Reading a Greasy Helix with a Charged Rim: A Nanobody on an Archaeal Resolvase

Let's begin with a phenylalanine. It sits in a helix on the surface of the target, where a greasy ring has few good partners in water, so a binder that covers it has something to gain. Around it lie a small greasy patch and a rim of charged residues, both acidic and basic. The target is the archaeal Holliday junction resolvase Hjc, an enzyme that cuts four-way DNA junctions. The binder is a nanobody, a single antibody domain that reaches its target mainly through three loops, CDR1, CDR2 and CDR3.

Target, Hjc: MATNRKIGNSFETEFCELLFQHGFWCHNMAQNAAGQPADVIAVKGKTAYLIDCKVCSNNRFPLSRVEENQHFAMETWKACGNGEGWFALKVEDEIIMIPHFSMVALSYEKSALNLTDIREYGTPLERWLKKC
Binder, starting nanobody: QVQLQESGGGLVQAGGSLRVSCAASGRTFDFQFIAWFRQAPGKEREFLAAMEDDEDTVYGDSVRGRFTISRDYAKNSVDLQLDGLRPEDTAVYYCAAEIIDLSQPGPVIKIYWGQGTQVTVSS

The two are predicted to dock like this:
């Protein structure tokens, strides 16, 4: 909850640094001035990941925070032969990875994900990293 | 260009089971995302289950544990197994699929809906 970043690091920067420590090449697109469809491109081995970073207030993620340009980008990413796009949700002191598919499917039923939903449909970053 | 066709609806007694199927006519059934919904008269459409092309699934809360979405490669269909049926499950069941057309300049994302299949659960 409390930020300890002395140099004003955003969650995207922190996330990229964590991935780098685990052997990923990362590019933080969120620092660019132009509108970006996602925050991070990360690569490990021959697999590329398109990732958008979201900070969750009050242990809740409104599904409307997945914007139309992000839906389009992640669907196009997958259609071009990649895997699913991902959302990295910072909730409490945890990072939980949710695939774009789950965000779309759940939006048909829910307006927001509570903490139980986030933990049920998401994968803690440590476990997600082991699958990569 | 793509037409989705649901089948397998019918009349069943409470506690019974039914399998509904969704297939595409006229072309290979390559989807990014496919979902099942239902709608009873006078009610809003209700999400039941979804499957992505590599078979990850999400279920609606009301049907979790009773309904199972699966892909049948032999029939080239996506099926919804309806178990433990109750009279309140009576509805028209629809499938919808998201298909991305890469043959155009720039990807085109299209959502196709089937015409629906009636499921009626008697007491």
């Amino acid at each position: 909850m409390a930020t300890n970043r002395k140099i004003g690091n955003s969650f995207e920067t922190e996330f990229c640094e964590l991935l780098f420590q685990h052997g990923f090449w990362c590019h933080n697109m969120a620092q660019n001035a132009a509108g970006q469809p996602a925050d991070v491109i990360a690569v490990k081995g021959k697999t590329a990941y398109l990732i958008d970073c979201k900070v969750c207030s009050n242990n809740r993620f409104p599904l409307s925070r997945v914007e139309e340009n992000q839906h389009f980008a992640m669907e196009t990413w997958k259609a071009c032969g990649n895997g699913e796009g991902w959302f990295a949700l910072k909730v409490e002191d945890e990072i939980i990875m949710i695939p774009h598919f789950s965000m779309v499917a759940l939006s048909y039923e829910k307006s927001a994900l509570n903490l139980t939903d986030i933990r049920e449909y998401g994968t803690p970053l440590e476990r997600w990293l082991k699958k990569c | 260009q793509v037409q989705l066709q649901e089948s397998g609806g019918g009349l069943v007694q409470a506690g019974g089971s039914l399998r509904v199927s969704c297939a595409a006519s006229g072309r290979t059934f390559d989807f990014q995302f496919i979902a099942w919904f239902r709608q009873a008269p006078g009610k809003e459409r209700e999400f039941l289950a979804a499957m992505e092309d590599d078979e990850d699934t999400v279920y609606g809360d009301s049907v979790r544990g009773r309904f199972t979405i699966s892909r049948d490669y032999a029939k080239n269909s996506v099926d919804l197994q309806l178990d433990g049926l109750r009279p309140e499950d009576t509805a028209v069941y629809y499938c919808a699929a998201e298909i991305i057309d890469l043959s155009q300049p720039g990807p085109v994302i299209k959502i196709y809906w089937g015409q629906g299949t009636q499921v009626t659960v008697s007491s």

Numbering simply runs along each chain. Nothing here is measured: the structures are predicted, and each variant rises or falls by how a structure prediction model rates its interface.

That phenylalanine is the target's F101. In the starting nanobody, F33 in CDR1 and A50, E52, D56 and V58 in CDR2 all touch it. D53 in CDR2 pairs with the target's K78, while CDR3 lays I100 and L102 on A79 and I109 on F72 and E75. This is our first template; each design edits the current template, which changes only when a design ranks above it.

The first design carries E98Y and L102M, both in CDR3. It is a far poorer predicted binder, and the template stays. In the template, E98 sits near the target's E75, two negative charges close together. Y98 removes that clash but finds no steady partner, and M102 still rests on A79. The binder's Q32 loses its touch on A79, a small change beside so large a drop. The contacts don't really explain this one.

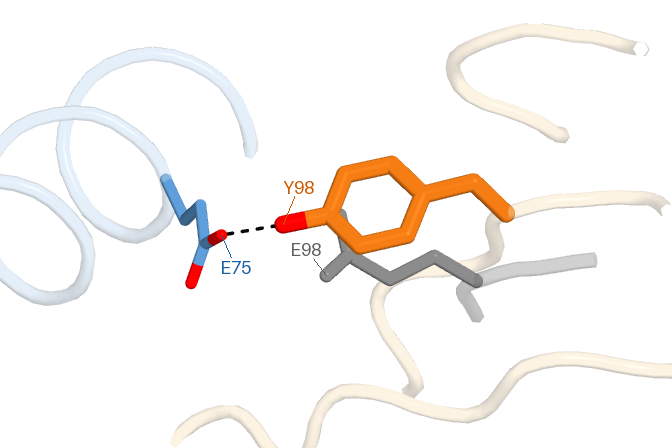
Close-up of the binder edit E98Y, with the old side chain in gray, the new one in orange and the target's E75 in blue. In every panel, a dashed line is a polar contact in that particular model; the discussion ignores those that don't recur across predictions.

Next come V58F in CDR2 and E98N in CDR3. This pair ranks far lower than the template, which we keep. V58 nestles among F101, S102, A105, L106 and Y121 of the target. With the edits, the model no longer settles on a dependable placement, so there are no new contacts to interpret. One plausible reason is size: a phenylalanine ring may be too bulky for a space that valine fills. E98N could contribute too.

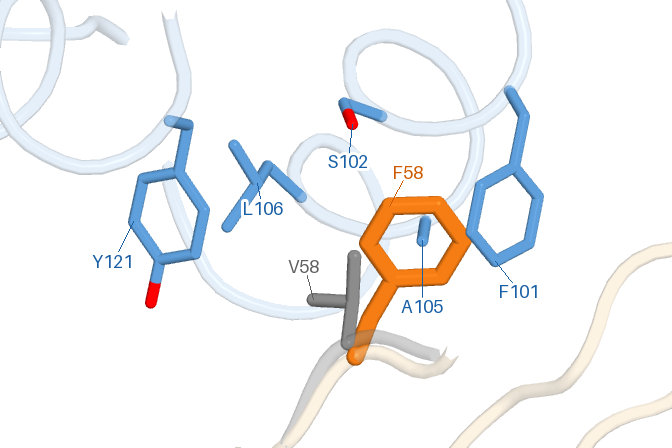
Close-up of V58F, laid onto the earlier pose, with the target's F101, S102, A105, L106 and Y121.

Now two CDR2 edits, A50E and D53R. The result is a far poorer predicted binder, and the template is unchanged. A50 is a small residue against F101, and D53 forms a salt bridge with the target's K78. The predicted complex loses its definition here. Charge offers a likely reason: E50 places a charge against a greasy ring, and R53 brings a positive side chain to a lysine. The two effects can't be separated.

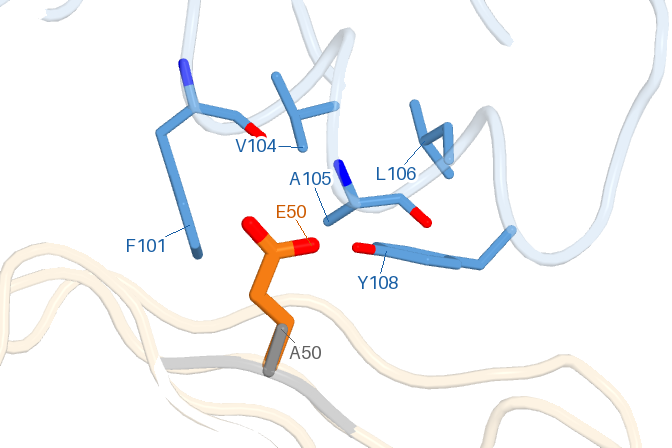
Close-up of A50E, laid onto the earlier pose, with the target's F101, V104, A105, L106 and Y108.

The following design joins F33L in CDR1 to D53S in CDR2. It ranks lower, a plain loss rather than a collapse, so neither edit is carried forward. F33 covers F101, V104, A105 and Y108; L33 keeps only the first two. S53 has no charge to offer K78 and scarcely makes contact with it. Losing that salt bridge may account for part of the drop, though the smaller greasy surface at 33 changes at the same time.

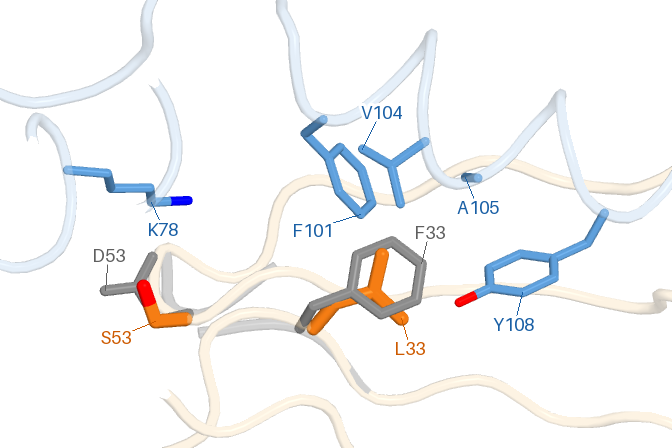
Close-up of F33L and D53S, with the target's K78, F101, V104, A105 and Y108.

Staying in CDR2, we take M51L and D56I together. As a predicted binder, this design is about level with the template, which remains in place. Position 51 only grazes F101 before and after. D56 already lies against F101, and I56 does the same while also reaching P99. The likely reading is that a little extra greasy contact at this edge adds little, since nothing else of note shifts.

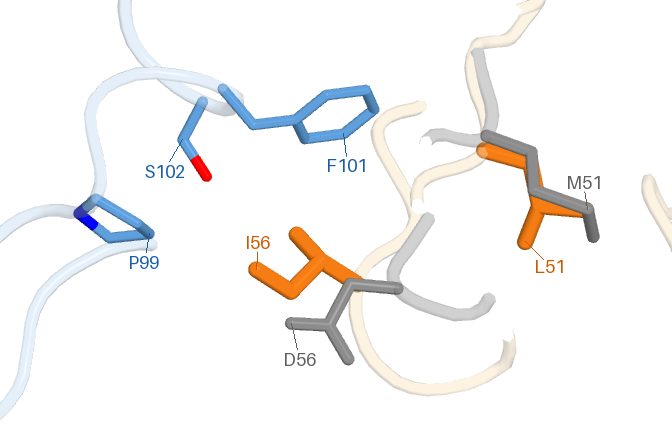
Close-up of M51L and D56I, with the target's P99, F101 and S102.

Back to CDR3, with L102D and I109T. The design ranks far below the template, and both edits are dropped. L102 sits on A79, and I109 covers F72 and the side of E75. Once both are replaced, the model has no placement it trusts. Polarity is a reasonable suspect: a charged aspartate and a small, polar threonine take over from two greasy side chains. Which one matters more, this pair can't say.

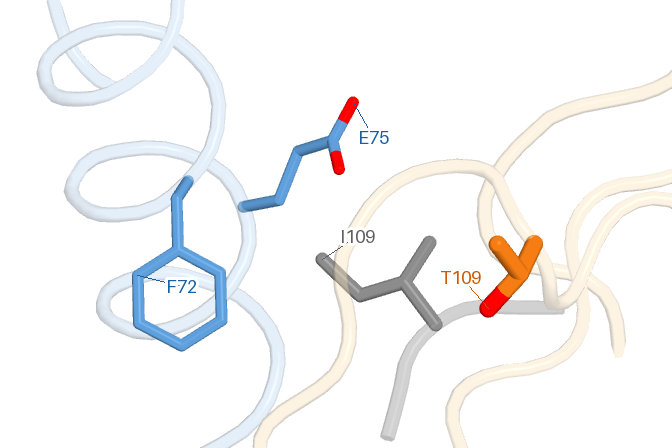
Close-up of I109T, laid onto the earlier pose, with the target's F72 and E75.

Then F33D in CDR1 meets E52L in CDR2. On predicted binding there is little to choose between this design and the template, so the template stands. Yet the binder moves. D33 now pairs with K78, a role D53 gives up, while sitting near the like-charged E84. L52 trades the old salt bridge with K78 for packing against E84, P99 and F101. It seems that one acid near K78 can stand in for another, but the shifted pose makes this a weak test of either position.

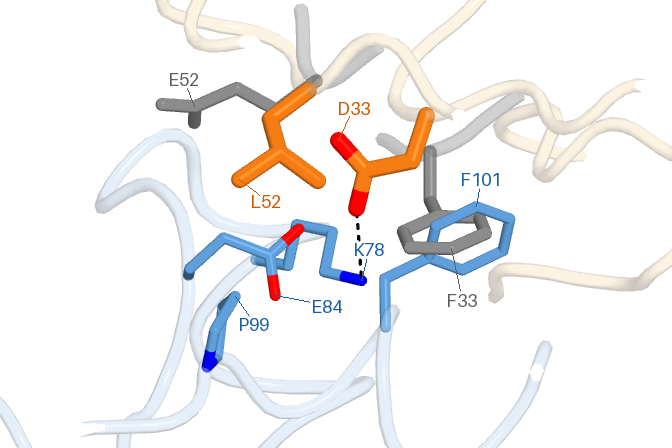
Close-up of F33D and E52L, with the old binder laid onto the new pose and the target's K78, E84, P99 and F101.

The next pair is Y59G, at the end of CDR2, and L102P in CDR3. It makes a far poorer predicted binder, and the template carries on as before. Y59 makes only slight contact with the target's Y121, whereas L102 lies on A79. No reliable pose comes back. Glycine loosens a protein chain and proline stiffens it, so the loops themselves may be disturbed; that is an inference, and the pair doesn't tell us which loop suffers.

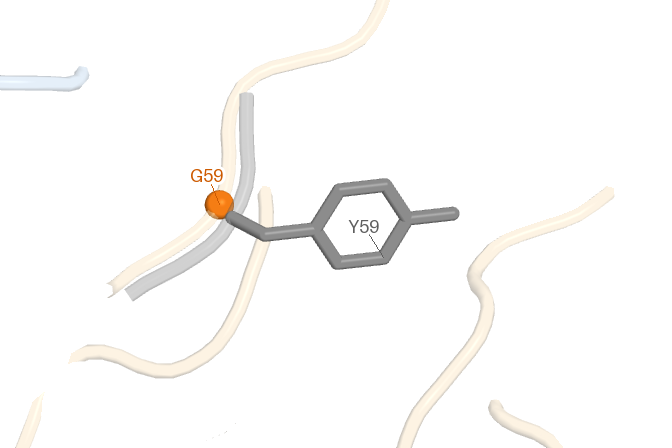
Close-up of Y59G, laid onto the earlier pose, with no target residue close enough to be drawn.

Here F33I in CDR1 is combined with V58I in CDR2. This design ranks higher, and both edits enter the template. I33 touches F101 and V104 but gives up A105 and Y108. I58 keeps every partner valine had: F101, S102, A105, L106 and Y121. Isoleucine is slightly larger than valine and just as greasy, so it may fill that pocket a little better. I33 makes the same direct contacts as the earlier L33, so contacts alone don't tell us what position 33 contributes.

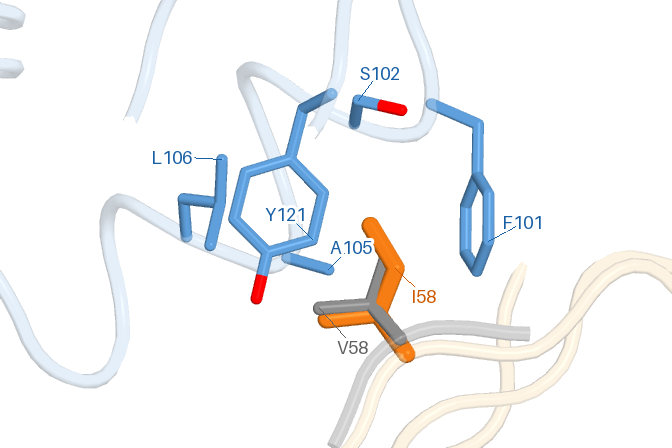
Close-up of V58I, with the target's F101, S102, A105, L106 and Y121.

On the new template we place A35Y in CDR1 and D56R in CDR2. The pair is a better predicted binder, and both edits are kept. Y35 touches the target's Y108, as A35 did. R56 does more: it still covers F101, adds P99, and forms a salt bridge with E84. Swapping a negative side chain for a positive one beside an acid is a sensible source of the gain, though Y35 may share in it. Elsewhere, E98 now hydrogen-bonds to H71.

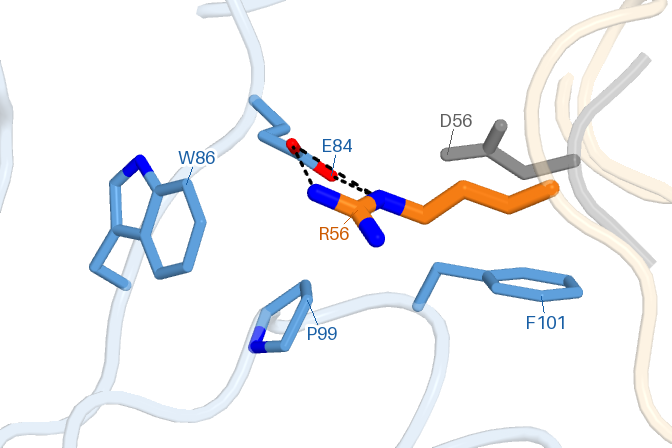
Close-up of D56R, with the target's E84, W86, P99 and F101.

Next are E52R in CDR2 and I109L in CDR3. Again the design ranks above its template, and both edits carry forward. E52 pairs with K78 but sits near two acids, E75 and E84. R52 reverses the picture, bridging both acids at the price of sitting near K78. L109 keeps F72 and E75 and adds H71. The charge reversal is a likely contributor, but the leucine came along with it. Q32 also gains a hydrogen bond from its side chain to the backbone of E75.

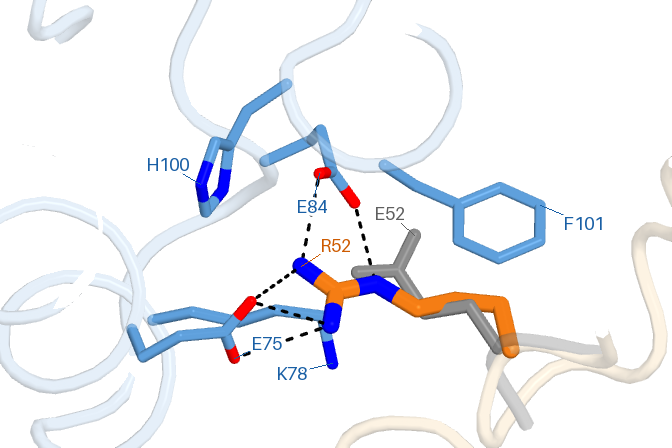
Close-up of E52R, with the target's E75, K78, E84, H100 and F101.

Two CDR3 edits follow, L102E and L109N. The outcome is a far poorer predicted binder, with the template unchanged. E102 finds no steady partner where leucine covered A79. N109 loses H71 and F72 and only just meets E75. The simplest inference is that polar side chains give up greasy cover at this end of the site. Q32 also loses its hydrogen bonds to E75, so the damage spreads beyond the edited loop.

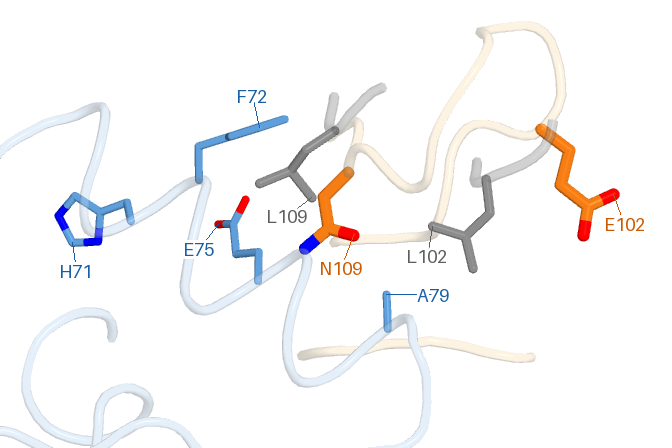
Close-up of L102E and L109N, with the target's H71, F72, E75 and A79.

Now Y35T in CDR1 and R52K in CDR2. This design ranks far below the template, so Y35 and R52 remain. T35 still touches Y108, though with a much smaller side chain. K52 stays positive and holds its salt bridge with E75, but the one with E84 is gone, and so are Q32's hydrogen bonds to E75. Fewer charge pairings may be part of the reason, yet the listed losses look modest for so large a fall.

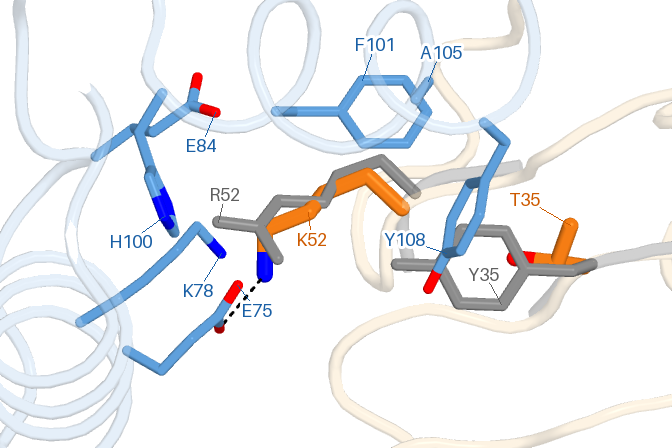
Close-up of Y35T and R52K, with the target's E75, K78, E84, H100, F101, A105 and Y108.

We return to the middle of CDR2 with A50I and D53N. The pair comes out as a far poorer predicted binder, and neither edit is kept. I50 actually gains contact, touching V104 as well as F101. N53, without a charge, loses K78. Farther off, R64 lets go of its salt bridge with E120. A bulkier residue at 50 may push neighbors out of place, but the loss at 53 is mixed in with it.

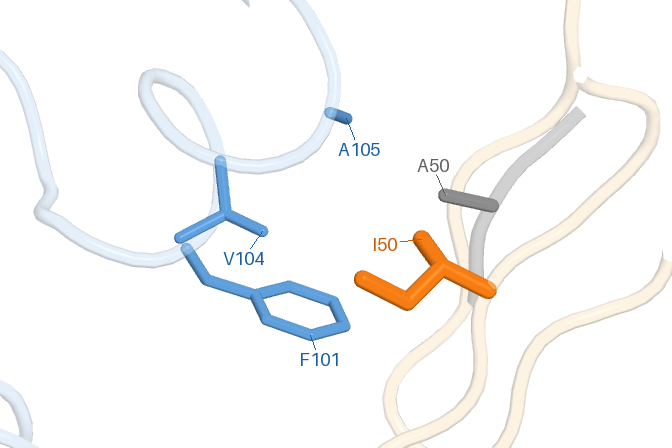
Close-up of A50I, with the target's F101, V104 and A105.

The following design has I58D in CDR2 and E98Q in CDR3. It falls far below the template, which we retain. I58 sits in the greasy pocket lined by F101, A105, L106 and Y121, with S102 alongside, while E98 hydrogen-bonds to H71. The model gives no trustworthy pose for the variant. Putting a charge where isoleucine was buried is a likely cause, although E98Q changes the other end of the interface too.

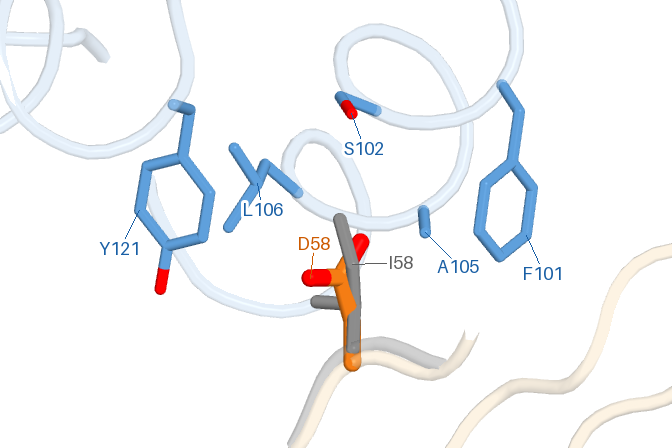
Close-up of I58D, laid onto the earlier pose, with the target's F101, S102, A105, L106 and Y121.

Consider T57F in CDR2 with P107F in CDR3. Predicted binding is essentially unchanged, so the template holds. F57 merely skims F101, just as T57 did. F107 keeps proline's contacts with F72 and T76 and adds C80. Against that, D53 loses its salt bridge with K78 and L102 leaves A79. Perhaps the new aromatic contact offsets those losses; the even result doesn't prove it.

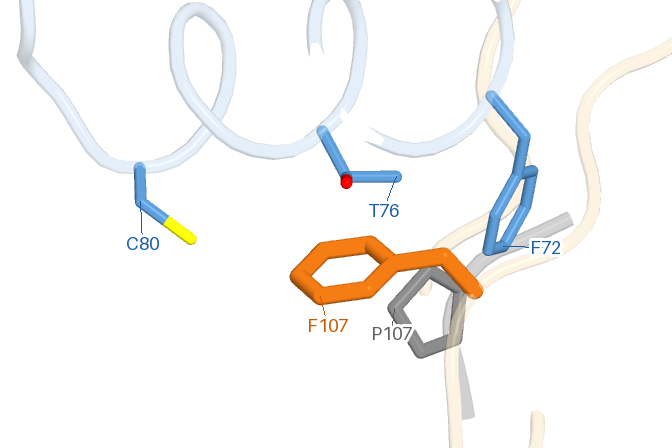
Close-up of P107F, with the target's F72, T76 and C80.

Then we have Q32N in CDR1 and R52H in CDR2. The design ranks lower, by a plain margin, and the template keeps Q32 and R52. N32 retains a hydrogen bond to the E75 side chain but loses the one to its backbone. H52 still covers K78 and F101, yet both salt bridges, to E75 and E84, disappear. Histidine carries a positive charge much less readily than arginine, which fits that loss, though the shorter N32 may matter as well.

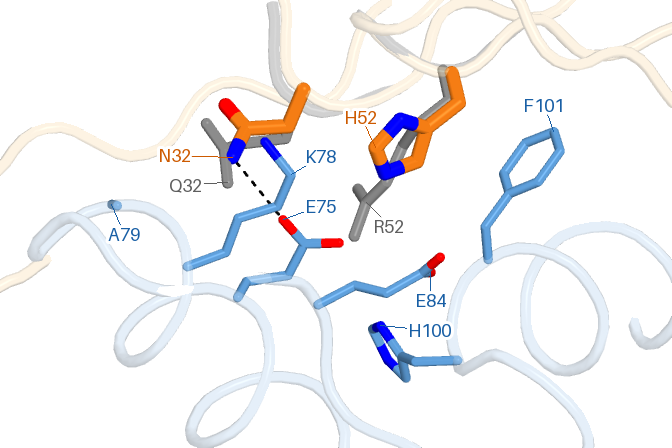
Close-up of Q32N and R52H, with the target's E75, K78, A79, E84, H100 and F101.

So the best design overall is the template that came out of E52R plus I109L. It differs from the starting nanobody by F33I+A35Y+E52R+D56R+V58I+I109L, and it ranks far higher than that start, with a confidently predicted interface.

Final nanobody: QVQLQESGGGLVQAGGSLRVSCAASGRTFDFQIIYWFRQAPGKEREFLAAMRDDERTIYGDSVRGRFTISRDYAKNSVDLQLDGLRPEDTAVYYCAAEIIDLSQPGPVLKIYWGQGTQVTVSS

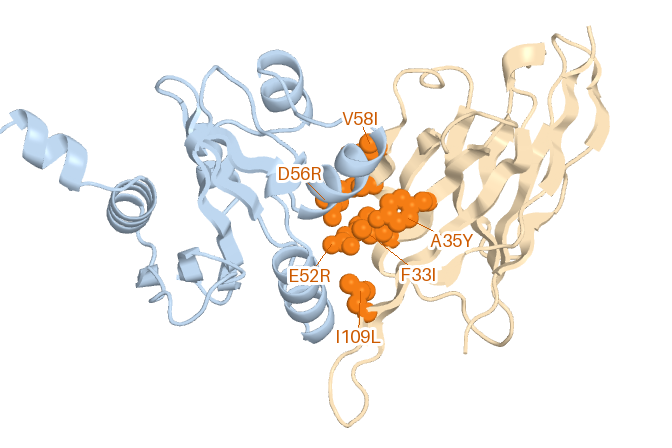
The whole final complex, with the target in pale blue, the binder in pale orange and the side chains that differ from the start as orange spheres.

What does this target want from a binder? The predictions favor a greasy center with well-placed charges around it. At 58, they favor a mid-sized aliphatic residue, isoleucine or valine, in the pocket beside F101; the designs with phenylalanine or aspartate there fall far. At 102, keep leucine on A79, since every design that replaces it drops sharply, even with methionine. At 109, leucine or isoleucine suits F72 better than a small or polar residue.

Around the rim, arginine at 52 and 56 answers the acids E75 and E84. Lysine and histidine at 52 both come with losses, so a positive charge alone may not be enough. Q32 is worth keeping for E75. Keep D53 facing K78 as well, with some caution: the designs that replace it all fall, but one design loses that salt bridge and still holds level. Alanine at 50 looks like the safe choice, and so does glutamate at 98, though the contacts explain 98 poorly. Tyrosine at 35 and isoleucine at 33 belong to the best design, but their own shares are unproven.

Avoid charge in the greasy pocket, bulk where the fit is close, and positive side chains at 53, facing K78. And hold all of this with some doubt, because every design changes two positions at once, so these are patterns across pairs rather than verdicts on single residues.